Fitting a minibinder to a cupredoxin-like domain

How can one small protein complement a surface where nonpolar side chains, charged groups and exposed backbone lie side by side? That is the problem posed by this patch of strands and loops on the EfeO-type cupredoxin-like domain-containing protein from Azospirillum. Every structure and every effect on binding here is a computed judgment, not a measurement.

Target sequence: MSAAASPTLAGDDPSFIIEFNDGTMSPQRLEVPADTRFELRLVNKGRTPAEFESLPLRKEKVLAPESESFMVIKGLDPGEYPFFDDFHPEAPPAVLVAK

Starting binder, 74 residues: DEEEEDDVTDEEMRLMRRAQRRFTRDPALIEAIRSFQARNGQGPTKRELYRAFKAEYPEEFRRYLRIGRAEAAQ

Folding the sequences together gives this model.
Amino acid sequence: MSAAASPTLAGDDPSFIIEFNDGTMSPQRLEVPADTRFELRLVNKGRTPAEFESLPLRKEKVLAPESESFMVIKGLDPGEYPFFDDFHPEAPPAVLVAK
Amino acid sequence: DEEEEDDVTDEEMRLMRRAQRRFTRDPALIEAIRSFQARNGQGPTKRELYRAFKAEYPEEFRRYLRIGRAEAAQ
């Protein structure tokens, strides 16, 4: 039985993807391991700029249209870490769940 | 440390954020983001973006500051 997602990728750090598309973010809830370093890949499929912004993580990254970027997140305490797209602030925020 | 220190102030950050909603599709803004990503291999923070935008498009940056001030006075 194959796993549907591959959050544990080559190398040592697991990697997760967040997609932006002109005011939408997918997934709306992203589960990540607590107390573990991981890579977060940010993919903007839209025709406008996007931004990953999380106040509790104190992280932000702006993305040009049709581009990608990444960040490395150090181990997080268990909990929920909301994030939003400041280029589309009326869109619903999403959440990163460390457990 | 011989380079000009024309950093973006906290007041300028607030004003640019107000104006940005009007200009999400501005080619100069988009090019500033793209240029930063090409140079650095990753996207900027918002402050890094506005710093680059101020340096590369000073007339547009000043225009957005004026727009931001006008909207703050509403």
């Amino acid at each position: 039985m194959s796993a549907a997602a591959s959050p544990t990728l080559a190398g040592d750090d697991p990697s997760f993807i967040i997609e932006f598309n002109d005011g939408t973010m997918s997934p709306q809830r992203l589960e990540v391991p607590a107390d573990t370093r991981f890579e977060l890949r940010l993919v903007n499929k839209g025709r406008t700029p996007a931004e990953f912004e999380s106040l509790p993580l104190r992280k932000e990254k702006v993305l040009a249209p049709e581009s990608e970027s990444f960040m490395v997140i150090k181990g997080l305490d268990p909990g929920e870490y909301p994030f939003f797209d400041d280029f589309h602030p009326e869109a619903p925020p999403a959440v990163l769940v460390a457990k | 440390d011989e380079e000009e220190e024309d950093d973006v102030t906290d007041e300028e950050m607030r004003l640019m954020r107000r104006a940005q909603r009007r200009f999400t599709r501005d080619p100069a803004l988009i090019e500033a983001i793209r240029s930063f990503q090409a140079r650095n291999g990753q996207g900027p923070t918002k402050r890094e973006l506005y710093r680059a935008f101020k340096a590369e498009y000073p007339e547009e940056f000043r225009r957005y500051l004026r727009i931001g001030r006008a909207e703050a006075a509403q």

Residues belong to the binder unless marked as the target's. Each candidate is built from and compared with the reference, the best design so far, beginning with the starting binder.

Candidate 1 carries R17K and I33Q. Arg17 in helix 2 forms a salt bridge with target Asp86, and Ile33 in helix 3 rests against target Pro49, Val62 and Ala64. How does this variant bind?

Prediction: Far more weakly than the reference. Lys17 keeps the bridge, while Gln33 leaves target Pro49 and hydrogen-bonds to the backbone of target Leu63. A polar amide probably suits this nonpolar patch poorly.

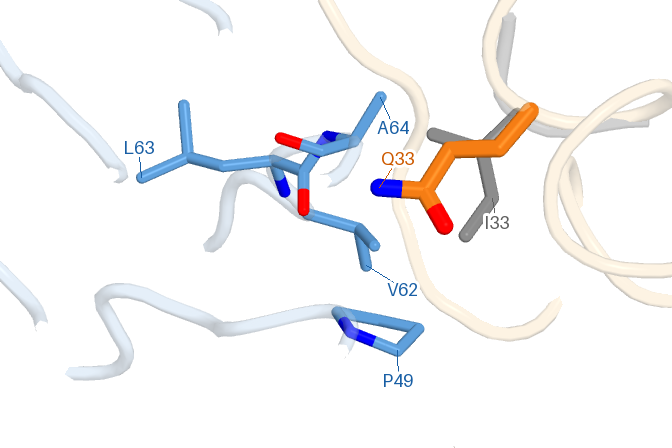
I33Q, with the old side chain gray, the new one orange, and target Pro49, Val62, Leu63 and Ala64 blue. The close-ups each come from a single predicted structure, whose polar contacts are dashed; the description keeps to bonds found in a majority of the models.

Candidate 2 combines I30A and P44D. Ile30 in helix 3 touches target Pro49 and Pro65. Loop residue Pro44 lies against target Val62, and their backbones share a hydrogen bond. Is there any binding benefit?

Prediction: None; the pair is a large liability. Ala30 reaches only target Pro65, and Asp44 keeps the backbone bond without the packing. Lost nonpolar contact at either position could be responsible.

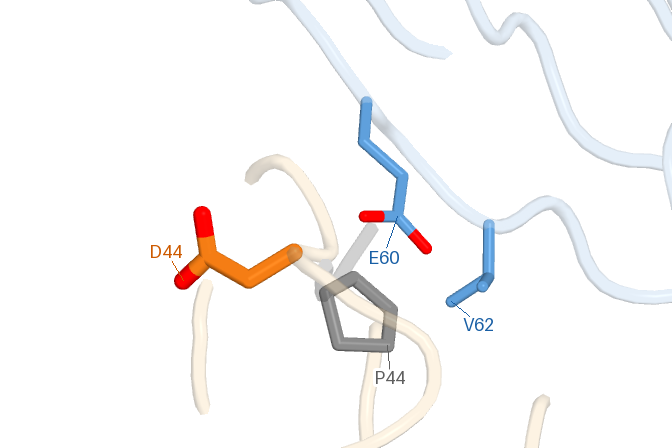
P44D beside target Glu60 and Val62.

Candidate 3 makes I30L, P44H and R47K. Ile30 meets the two target prolines and Pro44 meets target Val62, while Arg47 in helix 4 has no lasting target contact. Would this variant be preferred?

Prediction: No, the reference binds much better. Leu30 still touches both prolines, but His44 and the unchanged Ile33 no longer pack against target Val62. Uncovering that valine is a plausible cause.

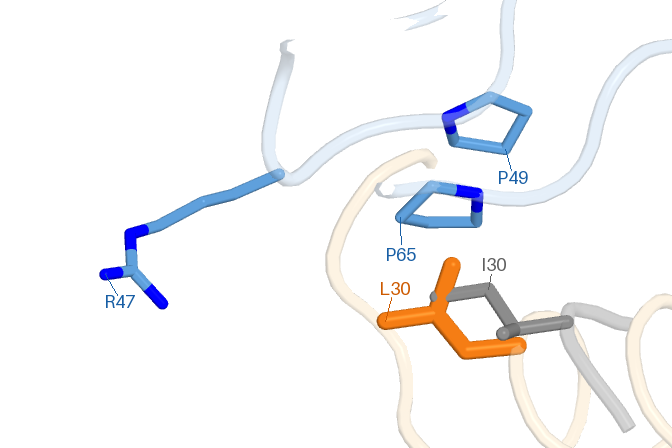
I30L near target Arg47, Pro49 and Pro65.

Candidate 4 brings T24A, I33M and E56L. Loop residue Thr24 touches target Thr48, Ile33 covers target Pro49, Val62 and Ala64, and Glu56 in helix 4 has no regular target partner. Where does this variant land?

Prediction: Above the reference, which it replaces, carrying all three substitutions forward. Met33 keeps the isoleucine's partners and adds target Phe87, and Ala24 shifts onto the same ring, although Arg17 loses its bridge to target Asp86. Fuller burial of the ring may explain the gain, but no substitution is isolated.

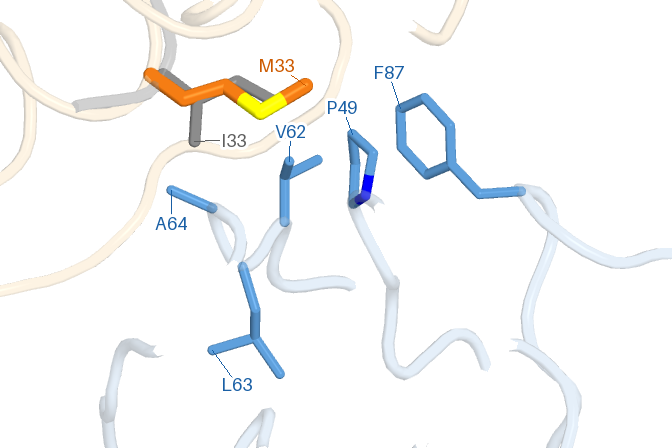
I33M among target Pro49, Val62, Ala64 and Phe87.

Candidate 5 pairs I30R with K46A. Ile30 sits on the target prolines. Lys46 in helix 4 bridges target Glu51 and Asp86, bonds through its backbone to target Glu60, and leans on target Phe87. What happens to affinity?

Prediction: It decreases sharply. The binder cannot be placed reliably, so its new contacts are unknown. Removing a positive charge from an acidic cluster and adding one to a nonpolar patch could both hurt.

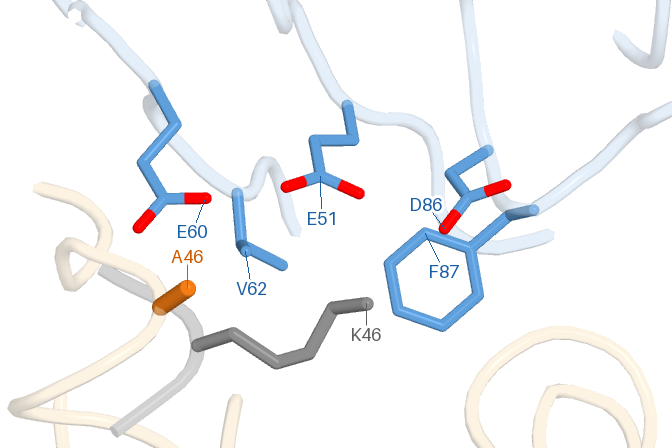
K46A with target Glu51, Glu60, Asp86 and Phe87.

Candidate 6 has R17E, R34S and K46R. Arg17 now just grazes target Glu60, Arg34 in helix 3 touches target Ala64 and bonds to the backbone of target Pro65, and Lys46 engages target Glu51, Glu60, Asp86 and Phe87. Which direction does binding move?

Prediction: Steeply downward. Glu17 has no stable contact, and Ser34 only brushes target Ala64. Arg46 adds a bridge to target Glu53 but leaves target Phe87, and Arg21 picks up target Asp86. Extra salt bridges apparently cannot offset the losses.

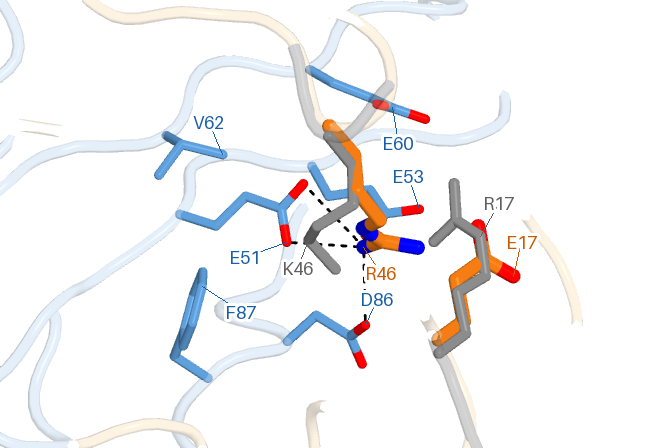
K46R and R17E with target Glu51, Glu53, Glu60, Asp86 and Phe87.

Candidate 7 makes the loop substitutions R25K and Q42E. Arg25 rests on target Thr48, and Gln42 hydrogen-bonds to target Lys61. How does its binding compare?

Prediction: It binds about as the reference does, and the reference stays. Lys25 preserves the packing, Glu42 forms a salt bridge with target Lys61, and Arg17 gains one with target Glu60. These ion pairs may only repay the cost of shedding water.

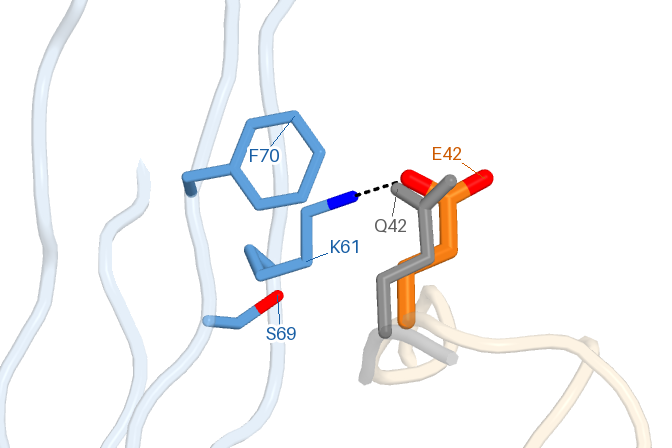
Q42E near target Lys61, Ser69 and Phe70.

Candidate 8 combines R34F, Q42K and L49Y. Arg34 contacts target Ala64 and Pro65, Gln42 bonds to target Lys61, and Leu49 in helix 4 touches target Val62. Does binding benefit?

Prediction: No, it suffers greatly. Phe34 loses the hydrogen bond to target Pro65, and Lys42 disengages, perhaps repelled by target Lys61. Tyr49 moves to target Phe87 as Ala24 and Met33 lose it, which suggests crowding.

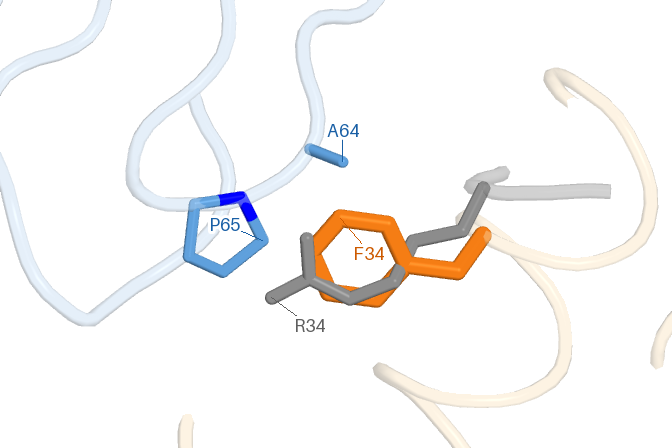
R34F beside target Ala64 and Pro65.

Candidate 9 carries A24D, P44Y and T45A, all in loops. Ala24 touches target Phe87, Pro44 target Val62, and Thr45 target Glu60. Would it be preferred for engaging the target?

Prediction: No, the reference binds better. Asp24 turns to target Thr48, Met33 also leaves target Phe87, and Tyr44 retains only the backbone bond. Ala45 keeps its contact, so poorer cover of the target's ring and valine seems the likelier cause.

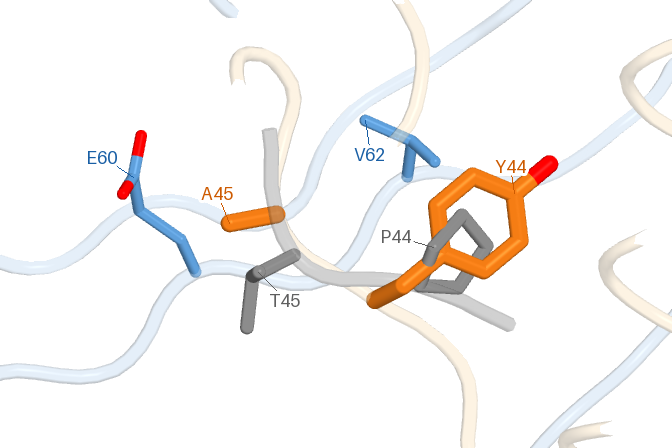
P44Y and T45A beside target Glu60 and Val62.

Candidate 10 introduces A24Q, R25W and M33A. Ala24 meets target Phe87, Arg25 meets target Thr48, and Met33 spans target Pro49, Val62, Ala64 and Phe87. Where does it land relative to the reference?

Prediction: Far below it. Gln24 still touches target Phe87 and bonds to its backbone, but Trp25 only skims target Pro49, and Ala33 and Arg34 lose their contacts. The short alanine probably leaves a hollow over the nonpolar patch.

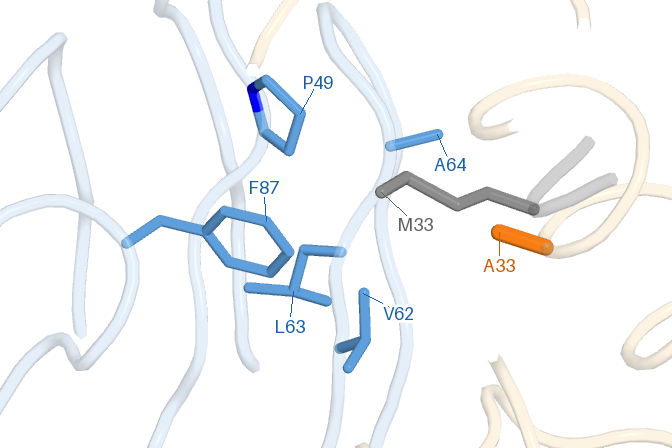
M33A with target Pro49, Val62, Ala64 and Phe87.

Candidate 11 has R25E, Q37A and L49Y. Arg25 touches target Thr48, Gln37 in helix 3 bonds to the backbone of target Glu68, and Leu49 touches target Val62. What is the effect on affinity?

Prediction: A large decrease. Glu25 keeps its packing, Ala37 cannot make the hydrogen bond, and Tyr49 again trades target Val62 for target Phe87. Both tyrosine candidates also separate Ile30 from target Pro49, hinting that the larger side chain disturbs the fit.

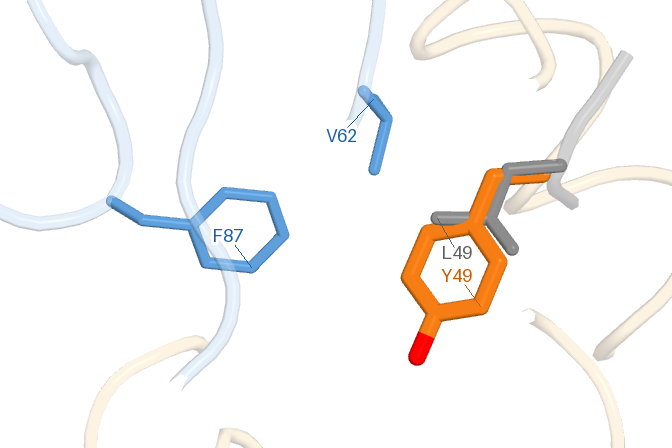
L49Y with target Val62 and Phe87.

Candidate 12 pairs A24S with F61Y. Ala24 lies against target Phe87, while Phe61 in helix 5 has no persistent target contact. Which way does binding move?

Prediction: It stays essentially flat, and neither substitution is kept. Ser24 still touches target Phe87, and Tyr61 remains off the interface. Serine is presumably small enough to stand in for alanine.

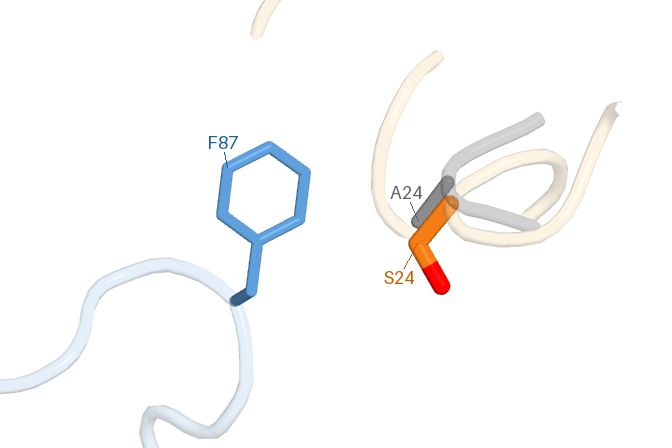
A24S beside target Phe87.

Candidate 13 makes A24Y and I30M. Ala24 contacts target Phe87, and Ile30 contacts target Pro49 and Pro65. How does this variant bind?

Prediction: More weakly than the reference. Tyr24 spreads across target Thr48, Pro49 and Phe87, and Met30 keeps both prolines, yet Arg34 lets go of target Ala64 and Pro65. The added bulk may shift helix 3, though the contacts do not settle the matter.

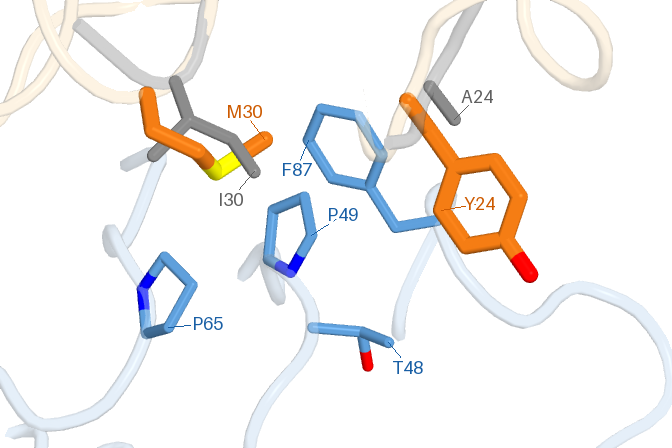
A24Y and I30M with target Thr48, Pro49, Pro65 and Phe87.

Candidate 14 combines M33Q, P44H and L49R. Met33, Pro44 and Leu49 all touch target Val62, and Met33 also reaches target Pro49, Ala64 and Phe87. Is there any benefit to binding?

Prediction: None; the set is a severe liability. No dependable bound arrangement emerges. Surrounding a hydrophobic valine with polar or charged groups is a likely reason, inferred from chemistry alone.

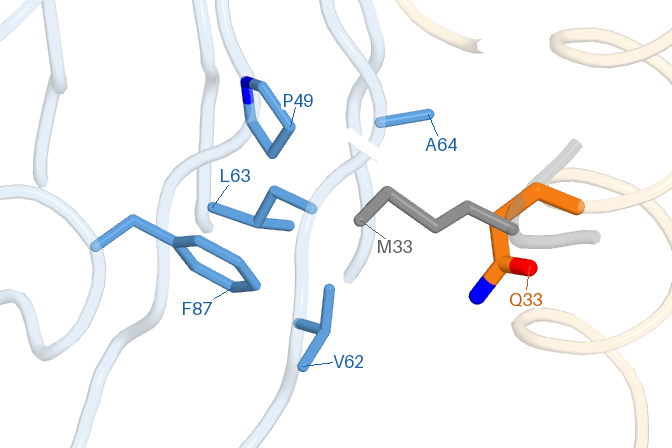
M33Q with target Pro49, Val62, Ala64 and Phe87.

Candidate 15 carries P44F and K46Y. Pro44 pairs with target Val62, while Lys46 bridges target Glu51 and Asp86 and contacts target Glu60 and Phe87. Would this variant be preferred?

Prediction: No, the reference binds far better. The binder's position is too uncertain to assign contacts. Tyrosine cannot replace lysine's charge, and losing proline may loosen the loop.

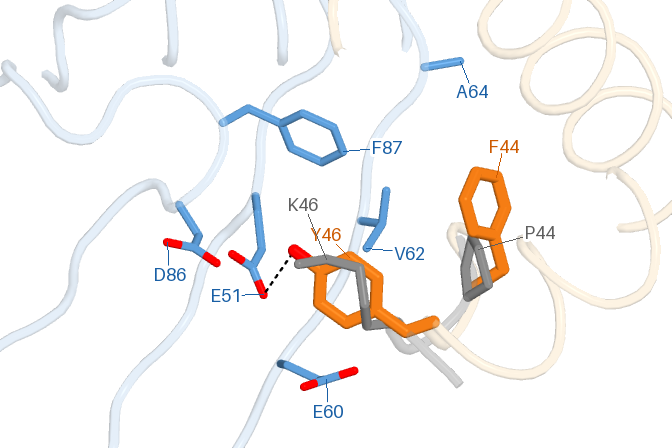
K46Y and P44F with target Glu51, Val62, Asp86 and Phe87.

Candidate 16 introduces L15H and Q37E. Leu15 in helix 2 has no regular target partner, and Gln37 bonds to the backbone of target Glu68. Where does this variant land?

Prediction: Above the reference, so both substitutions go forward in a new reference. Glu37 hydrogen-bonds to target Ser67 and the backbone of target Ala64. Arg17 also bridges target Glu60, and Leu29 reaches target Phe87. The carboxylate, a good hydrogen-bond acceptor, may be responsible, although His15, still off the interface, could act indirectly.

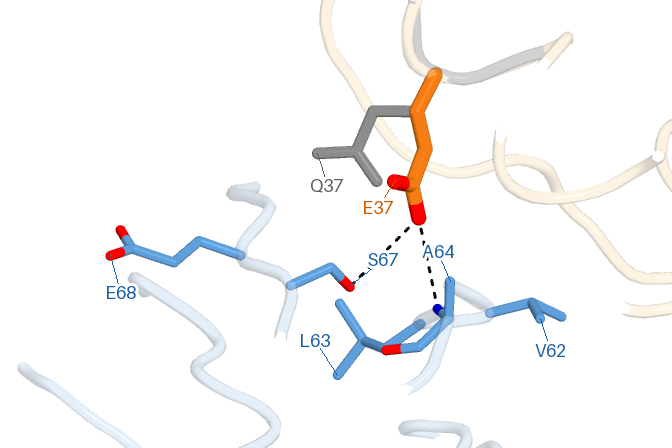
Q37E near target Ala64, Ser67 and Glu68.

Candidate 17 pairs E5L with Q20A. Glu5 in helix 1 has no lasting target contact, while Gln20 in helix 2 bonds to the backbone of target Asp86 and lies against target Phe87. What happens to affinity?

Prediction: It falls sharply. Neither new residue engages the target, and Arg17, Leu29 and Ile30 lose target Glu60, Phe87 and Pro49, respectively. Gln20 probably helps seat this side of the binder, though its substitution is not tested alone.

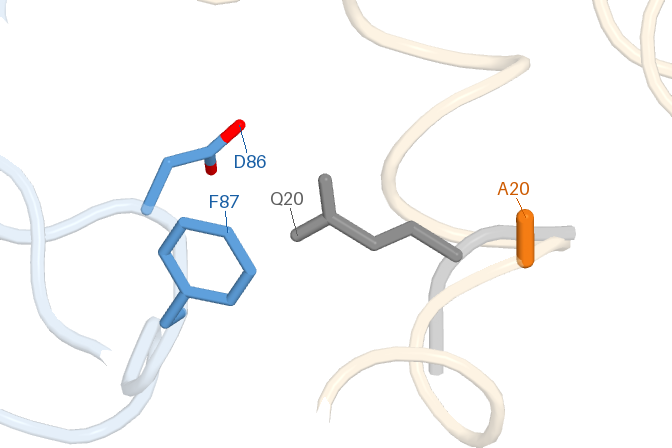
Q20A beside target Asp86 and Phe87.

The best design overall is candidate 16, which carries L15H, T24A, I33M, Q37E and E56L. It is predicted to bind better than the starting binder, and its interface is modelled with confidence.

Final sequence: DEEEEDDVTDEEMRHMRRAQRRFARDPALIEAMRSFEARNGQGPTKRELYRAFKALYPEEFRRYLRIGRAEAAQ

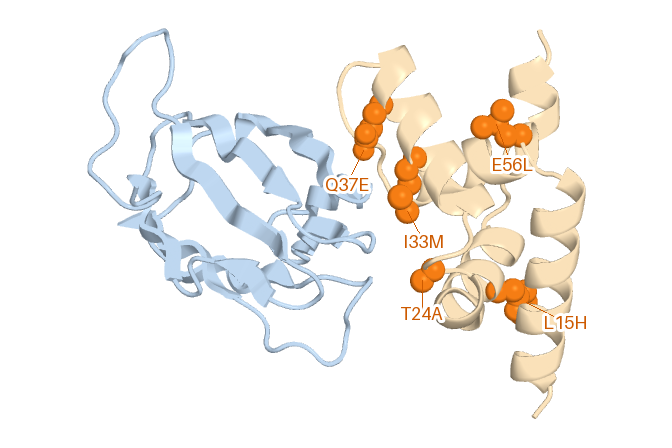
The final complex, with the target pale blue, the binder pale orange, and side chains that differ from the start as orange spheres.

What does this target want from a binder? Because substitutions come in groups, each positional preference is an inference. The predictions favor close nonpolar cover: Met33 across target Pro49, Val62, Ala64 and Phe87, Ile30 on the target prolines, and Pro44 and Leu49 on target Val62. They also favor a small residue, alanine or serine, at position 24 beside target Phe87.

Around that core, they favor Lys46 between target Glu51 and Asp86, Gln20 and Arg34 bonding to target backbone, and an acceptor such as Glu37 facing target Ala64 and Ser67. Position 42 tolerates glutamine or glutamate opposite target Lys61. The predictions argue against short or polar residues at 33, replacing Pro44 or Lys46, tyrosine at 49, a positive charge at 42, and trimming positions 20 or 37 to alanine. Added salt bridges are not expected to make up for lost packing.